The binder covers two neighbouring patches on a tegument antigen from Schistosomatidae. One offers an exposed strand edge and a hydrophobic surface with a basic rim; the other is largely helical and mixes acidic side chains with hydrophobic ones.

Target sequence: MDLLKSISWLIKEKKRWKTLFDPESTGRITLEKFSEVLGLQEEVINIQTAIQGNEMHDVNVIQSDMNTKMKLTICGLIDEGILIYHDDLKLVEFLKDELDKYFGKLWNVIIIYGRYWSRYCHETGYNFCFIKDDRIFLVYKIPDI

The starting minibinder, 63 residues long: SLILNFDFDKLGDDPRAVAEELREQMSEREFMDFVRELARAYRNGELTEEGREFFSAVLEELN

Predicted structure:
Amino acid sequence: MDLLKSISWLIKEKKRWKTLFDPESTGRITLEKFSEVLGLQEEVINIQTAIQGNEMHDVNVIQSDMNTKMKLTICGLIDEGILIYHDDLKLVEFLKDELDKYFGKLWNVIIIYGRYWSRYCHETGYNFCFIKDDRIFLVYKIPDI
Amino acid sequence: SLILNFDFDKLGDDPRAVAEELREQMSEREFMDFVRELARAYRNGELTEEGREFFSAVLEELN
């Protein structure tokens, strides 16, 4: 075995992902192990994750009667949505789906650019309108009958 | 728990190929739930280097 062949082998030995995901070369890995390699801890779905990562930086409140905890949660969801989606339609669908899941149904999420005029009803304590970056987010829930 | 069938000898260190393979082995709903988990972990600084590479590849696929 010559030196150049040995050096070439070492340079090409980039099996970092195989070593981490499937060290025994079985071709099979549980979703749990796959997730662990990526850094996903045992299920951590909670409001604290949103609170820790969602201080209201770059948020200008236009109008709200919503409590601080819920506003922080919504800002965290929006930061996640903006991270995932560049398309505004997909973003509002994501936000509505998550809000309906966590806080009950009948949420409305509207993204506005520029000037607008509105009149709407909302459940008391469930109105949050704010500017984030170049967009106005209007988020409110109507009462469930 | 879900068992994944991956051939890392073929996939190598290619996060896009791994992401495409994962998506093929689960439902669209399961995949999007997984993406939301990645986003939460990313915001909390919990992802490994491989996790951040994987997440980046997933975001390119989604956009």

All structures and shifts in binding here are computed, and none is confirmed by measurement. Each mutant is made from the best design so far, the baseline, and compared with it. Changed residues belong to the binder, and the partners they touch to the target.

## Mutant 1: p.Glu37Arg

Glu37, on the binder's second helix, only grazes target Leu40 and Glu43. The predicted consequence of p.Glu37Arg is stronger binding, and this becomes the baseline. Arginine packs against both residues and hydrogen-bonds to the Gln41 backbone. A positive charge probably suits the neighbourhood of Glu43 better than a negative one.

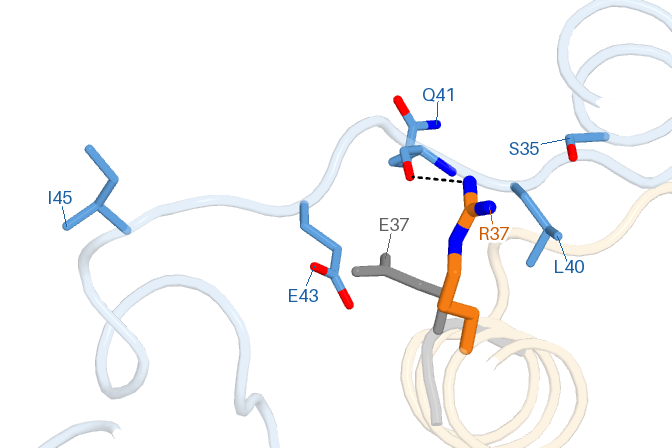
The p.Glu37Arg change, with the old side chain gray, the new one orange, and target residues, including Leu40, Gln41 and Glu43, blue. Here and below, any dashes link polar atoms that lie close in one sampled model; a bond that most other predictions lack is treated as absent in the text.

## Mutant 2: p.Glu50Trp

Glu50, in the third helix, rests on target Trp17 and Leu20. After p.Glu50Trp, the binder is expected to bind as before, so the baseline stands. The ring keeps both contacts and adds Arg16, but the extra bulk apparently buys nothing.

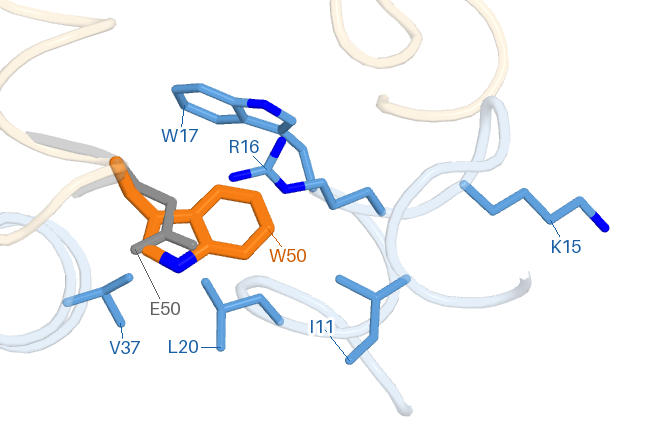
The p.Glu50Trp change beside target Arg16, Trp17 and Leu20.

## Mutant 3: p.Ala41Ser

Ala41, in the second helix, just reaches target Leu40. For p.Ala41Ser, predicted affinity stays level, and alanine remains. Serine sits against Leu40 and hydrogen-bonds to the Gln41 backbone, which may only repay the cost of taking its hydroxyl out of water.

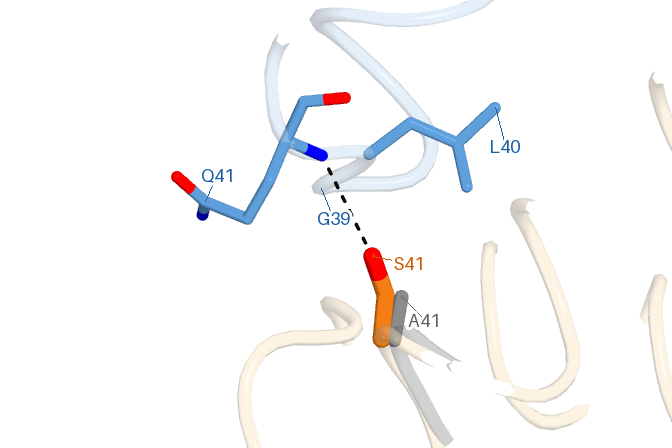
The p.Ala41Ser change with target Gly39, Leu40 and Gln41.

## Mutant 4: p.Phe34Thr

The binder's Phe34, in the second helix, lies against target Leu31, Phe34, Leu38 and Leu40. The computed affinity of p.Phe34Thr is on par with the baseline, and the change is left behind. Threonine makes no lasting contact with the target, so the contacts do not explain this tolerance.

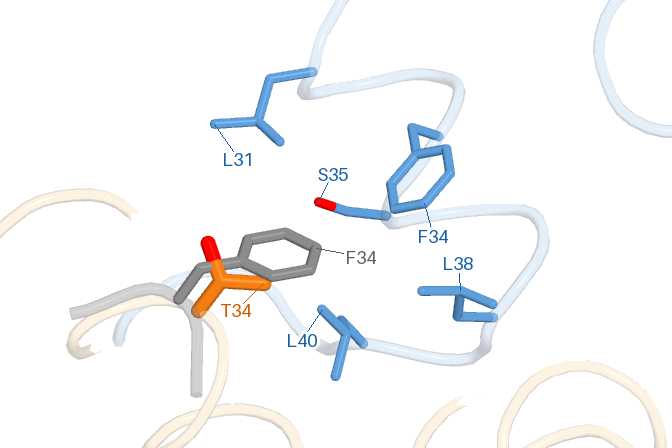
The p.Phe34Thr change facing target Leu31, Phe34, Leu38 and Leu40.

## Mutant 5: p.Val35Ala and p.Glu49Arg

Val35, in the second helix, touches target Ile84, while Glu49, in the third, has no stable partner. Together, the changes are predicted to leave the binder holding more tightly, and both enter the baseline.

Ala35 still reaches Ile84. Arg49 lies against target Arg16 despite their like charges, and binder Asp13 gains packing and a hydrogen bond to that residue's backbone. Better seating around Arg16 may help, but neither change can be credited alone.

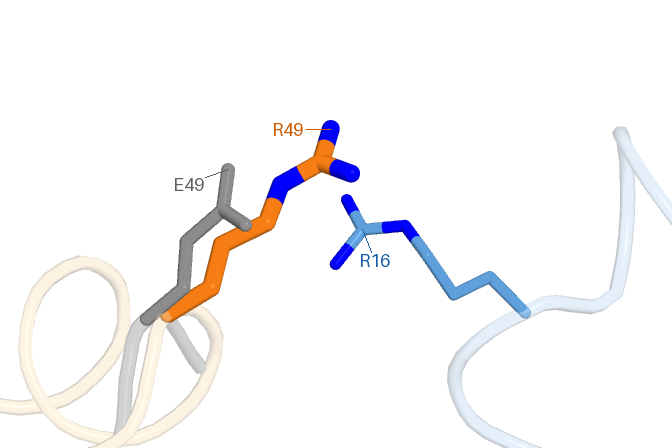
The p.Glu49Arg change next to target Arg16.

## Mutant 6: p.Leu4Pro

Leu4, on the binder's strand, pairs its backbone with target Ile29 and contacts Ile29, Leu31 and Phe34. The modelled consequence of p.Leu4Pro is preserved binding; leucine stays. Proline trades target Phe34 for Thr30 and, though it lacks an amide hydrogen, retains a backbone bond to Ile29. That surviving pairing may be enough.

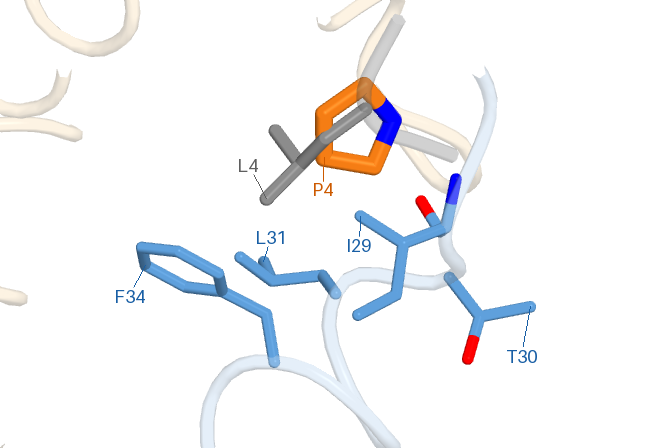
The p.Leu4Pro change alongside target Ile29, Thr30, Leu31 and Phe34.

## Mutant 7: p.Arg37Trp and p.Arg43Asn

In the baseline, Arg37 touches target Leu40, bonds to the Gln41 backbone and forms a salt bridge with Glu43. Further along the helix, Arg43 bridges to target Asp79, hydrogen-bonds to Asn54 and lies against Glu80 and Leu83. After both changes, the binder is expected to bind more loosely, so neither is kept.

Trp37 finds packing on Ser35, Leu40, Val44 and Ile45, while Asn43 hardly reaches the target. Losing the salt bridges probably outweighs the new packing, though the two effects cannot be separated.

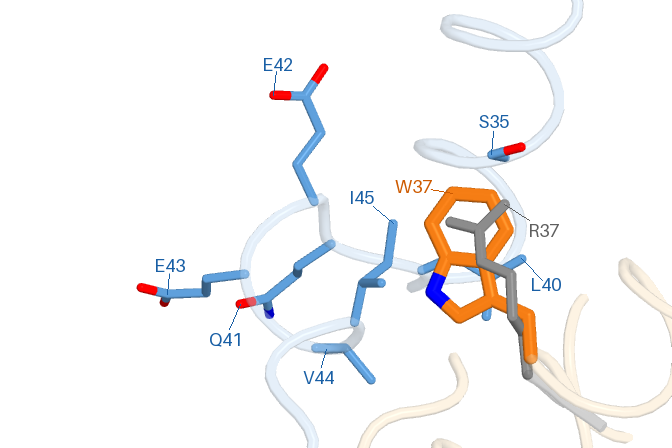
The p.Arg37Trp change among target Ser35, Leu40, Glu43, Val44 and Ile45.

## Mutant 8: p.Arg37Glu

This change restores the starting glutamate where Arg37 meets target Leu40, Gln41 and Glu43. Predicted affinity falls sharply, and arginine stays. Glu37 retains only Leu40, and the salt bridges from binder Arg36 to Glu43 and binder Arg40 to Glu80 also disappear. An acid facing an acidic surface is the likely trouble.

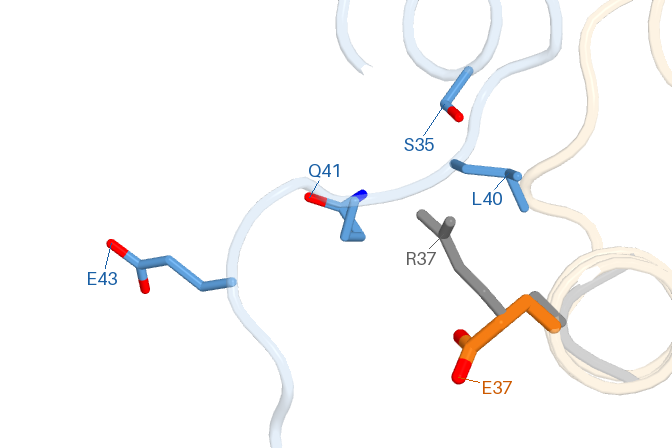
The p.Arg37Glu change near target Leu40, Gln41 and Glu43.

## Mutant 9: p.Arg43Thr

Arg43 spans target Asn54, Asp79, Glu80 and Leu83. With p.Arg43Thr, computed affinity declines, and the change is dropped. Threonine merely brushes Glu80 and Leu83; being short and neutral, it seems unable to replace the bonds to Asp79 and Asn54.

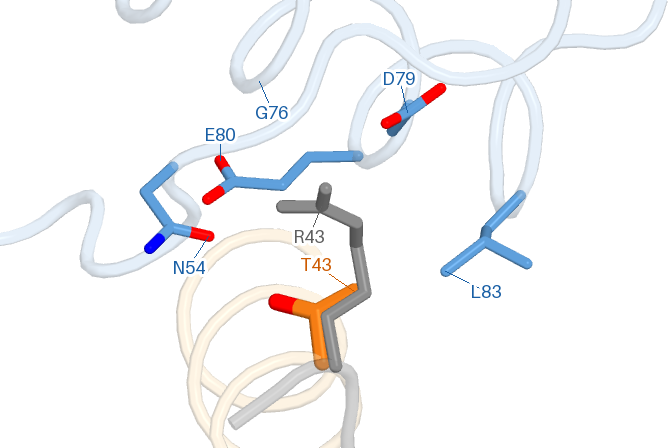
The p.Arg43Thr change with target Asn54, Asp79, Glu80 and Leu83.

## Mutant 10: p.Arg37Ile

Here isoleucine replaces the arginine that engages target Leu40, Gln41 and Glu43. The prediction is that p.Arg37Ile leaves the binder holding less tightly, so the baseline stands. Isoleucine settles against Leu40, Val44 and Ile45 without polar bonds. As with tryptophan, hydrophobic contact seems a poor substitute for positive charge.

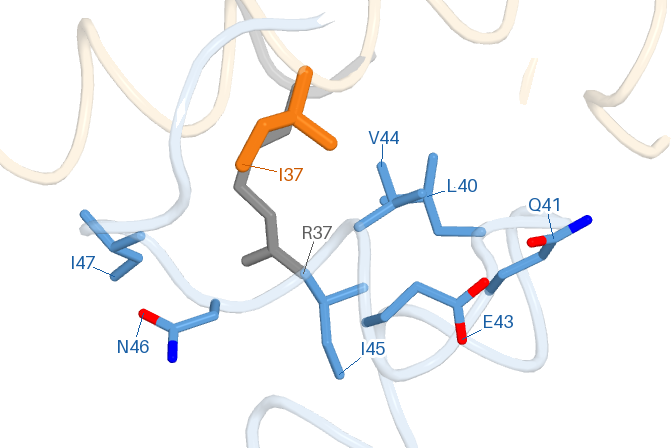
The p.Arg37Ile change beside target Leu40, Glu43, Val44 and Ile45.

## Mutant 11: p.Asp9Tyr and p.Met32Glu

Asp9, in a loop, forms a salt bridge with target Lys18, and Met32, in the second helix, rests on Ile84 and Tyr85. The predicted consequence of the pair is weaker binding, and both are discarded. Tyr9 touches Lys18 without the charge pairing, while Glu32 only skims Tyr85. Either the lost bridge or the lost hydrophobic packing could be responsible.

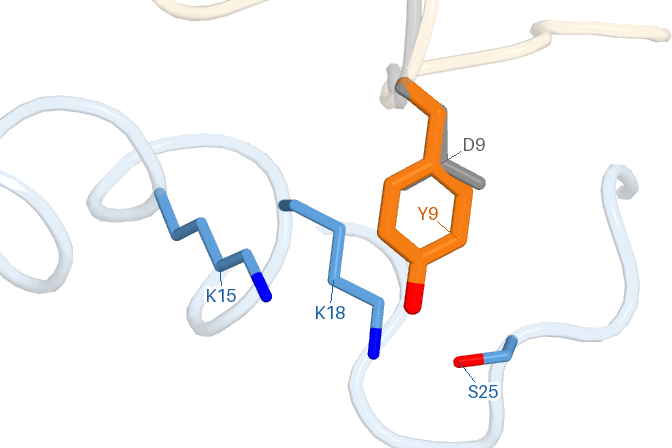
The p.Asp9Tyr change near target Lys15, Lys18 and Ser25.

## Mutant 12: p.Ala39Glu

Ala39, in the second helix, sits against target Leu83. After p.Ala39Glu, the binder is expected to bind more loosely, so alanine stays. Glutamate finds no steady partner, the binder shifts, and its Met32 and Ala35 lose Tyr85 and Ile84, respectively. The side chain may be too large here, or unwelcome near the target's acids.

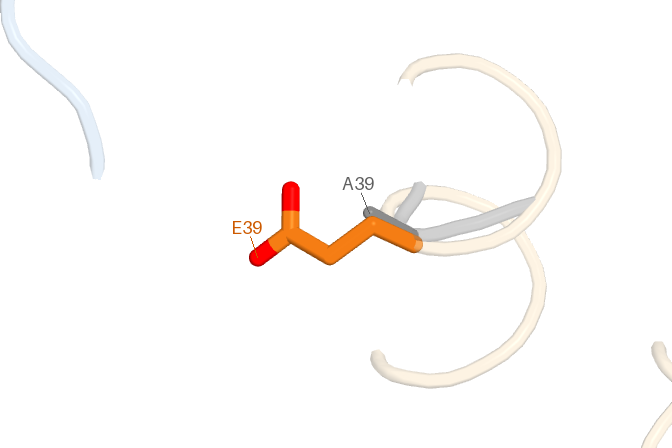
The p.Ala39Glu change, with the old binder laid onto the new pose.

## Mutant 13: p.Arg36Tyr and p.Arg43Lys

On the second helix, Arg36 bridges to target Glu43 and leans on Phe94, while Arg43 bridges to Asp79. For this double mutant, predicted affinity falls, and both arginines remain. Tyr36 keeps Phe94, and Lys43 keeps Asn54 and Asp79, but neither forms a salt bridge. That loss is a plausible cause, with each change's share unresolved.

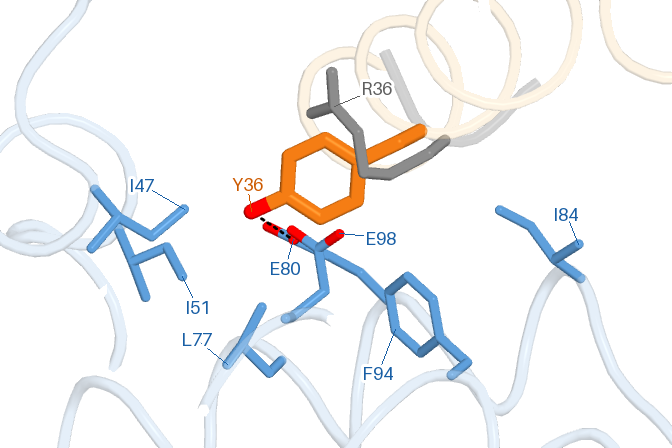
The p.Arg36Tyr change with target Glu80, Ile84, Phe94 and Glu98.

## Mutant 14: p.Met32Ile

Met32 contacts target Ile84 and Tyr85. The modelled affinity of p.Met32Ile matches the baseline, which is retained. Isoleucine touches Phe94 instead, perhaps exchanging one hydrophobic contact for another of similar worth.

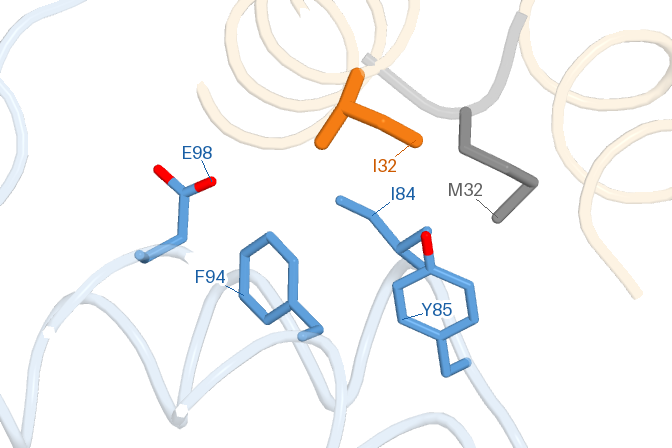
The p.Met32Ile change among target Ile84, Tyr85 and Phe94.

## Mutant 15: p.Arg40Leu

Arg40, in the second helix, bridges to target Glu43 and Glu80 and touches Ala50. The change is predicted to loosen the binder's hold and is not kept. Leucine only rests against Glu80, presumably leaving the acids short of a countercharge.

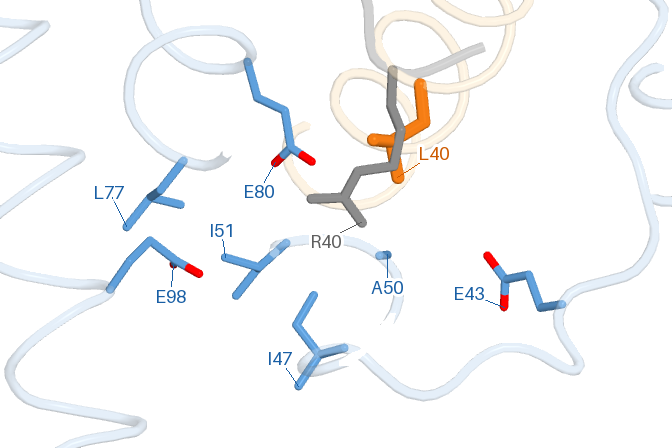
The p.Arg40Leu change facing target Glu43, Ala50, Glu80 and Glu98.

## Mutant 16: p.Arg40Tyr and p.Glu53Tyr

Arg40 pairs with target Glu43 and Glu80; Glu53, in the third helix, pairs with Arg16 and hydrogen-bonds to Trp17. The computed consequence is greatly weakened binding, and the baseline stands. Tyr40 keeps only Ala50, and Tyr53 scarcely meets Trp17. Breaking charge pairs on both patches at once may explain the size of the drop.

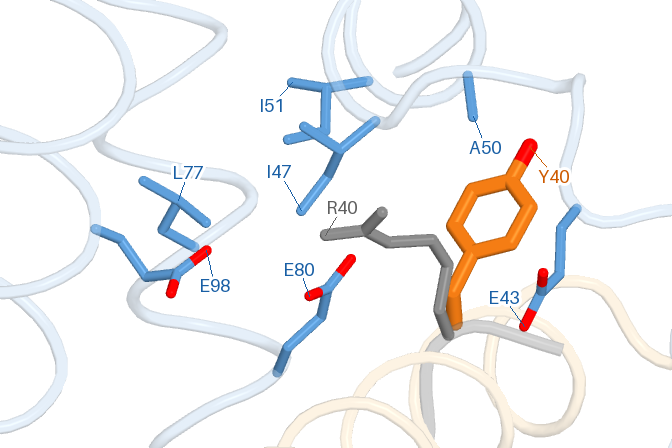
The p.Arg40Tyr change near target Glu43, Ala50 and Glu80.

## Mutant 17: p.Ile3Val

Ile3, on the strand, lies across target Arg28 and Thr30. After p.Ile3Val, the binder is expected to bind tighter, and this becomes the baseline. Valine keeps just Arg28. Both side chains are branched in a way that suits strands, and the contacts offer no explanation for the gain.

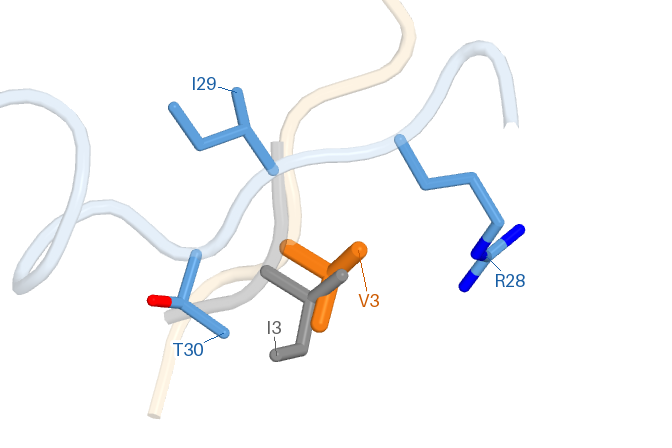
The p.Ile3Val change alongside target Arg28, Ile29 and Thr30.

## Mutant 18: p.Arg36Tyr

Arg36, which engages target Glu43 and Phe94, is now changed alone. For p.Arg36Tyr, predicted affinity falls steeply, so arginine stays. Tyrosine keeps Phe94 and hydrogen-bonds to Glu80, but the Glu43 bridge goes, as does one from binder Arg40 to target Glu98. A neutral hydrogen bond apparently cannot sustain this charged network.

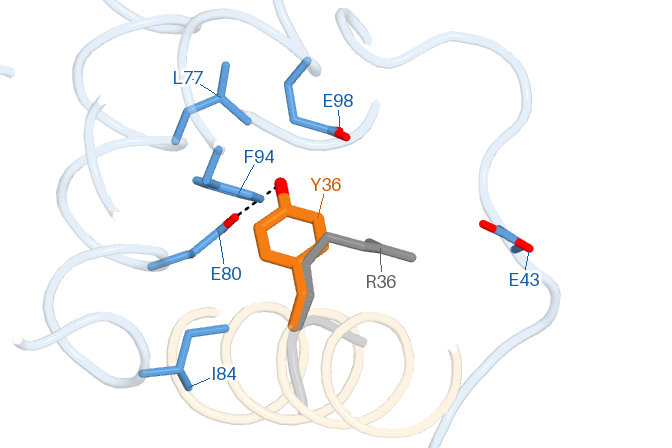
The p.Arg36Tyr change with target Glu43, Glu80, Phe94 and Glu98.

## Mutant 19: p.Phe34Ile and p.Leu62Val

Binder Phe34 covers target Leu31, Phe34, Leu38 and Leu40, and Leu62, in the third helix, touches Ile84. Computed affinity declines with the pair, and neither is adopted. Ile34 retains only Leu31, and Val62 hardly reaches Ile84. Lost packing is the likely cause; the earlier tolerance of threonine at 34 hints at position 62, without isolating it.

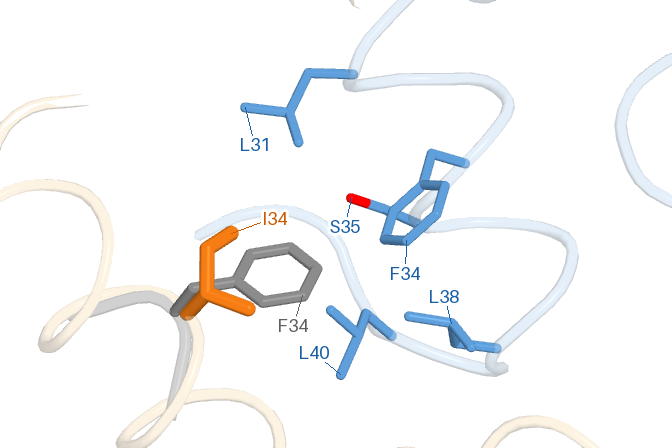
The p.Phe34Ile change facing target Leu31, Phe34, Leu38 and Leu40.

## What the target wants

The best design is mutant 17, carrying p.Ile3Val, p.Val35Ala, p.Glu37Arg and p.Glu49Arg. It is predicted to bind far better than the starting design, with a confidently modelled interface.

Final sequence: SLVLNFDFDKLGDDPRAVAEELREQMSEREFMDFARRLARAYRNGELTREGREFFSAVLEELN

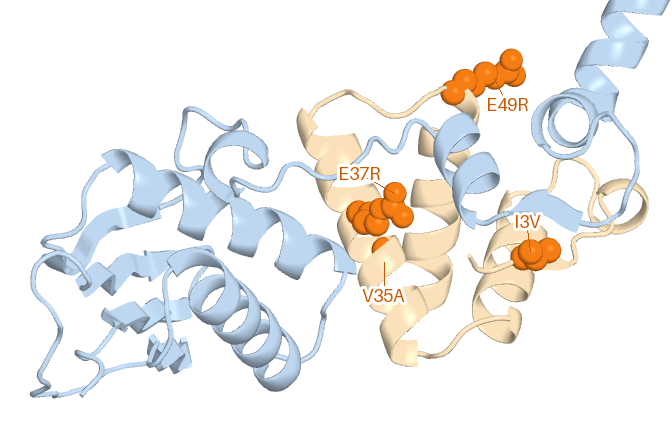
The final complex, with the target pale blue, the binder pale orange and the side chains that differ from the start as orange spheres.

Most clearly, the predictions favor arginines at binder positions 36, 37, 40 and 43, facing the acidic surface formed by target Glu43, Asp79, Glu80 and Glu98. Every mutant that removes one fares worse, even when it gains packing. Acidic, hydrophobic or short polar replacements are best avoided there, as is glutamate in place of the small Ala39.

On the other patch, the predictions favor keeping binder Asp9 and Glu53 opposite target Lys18 and Arg16, although that evidence comes from double mutants. The final model also retains the strand pairing and sets binder Phe8, Val18 and Phe54 against target Trp17; those three side chains are never varied.

Valine is favored at binder position 3, and Ala35 with Arg49 as a pair. Positions 4, 32, 34, 41 and 50 each tolerate a substitution without gain, though hydrophobic side chains at 32 and 62, near target Ile84, remain the safer choice. Overall, the predictions reward long, charge-matched side chains more consistently than added contact alone.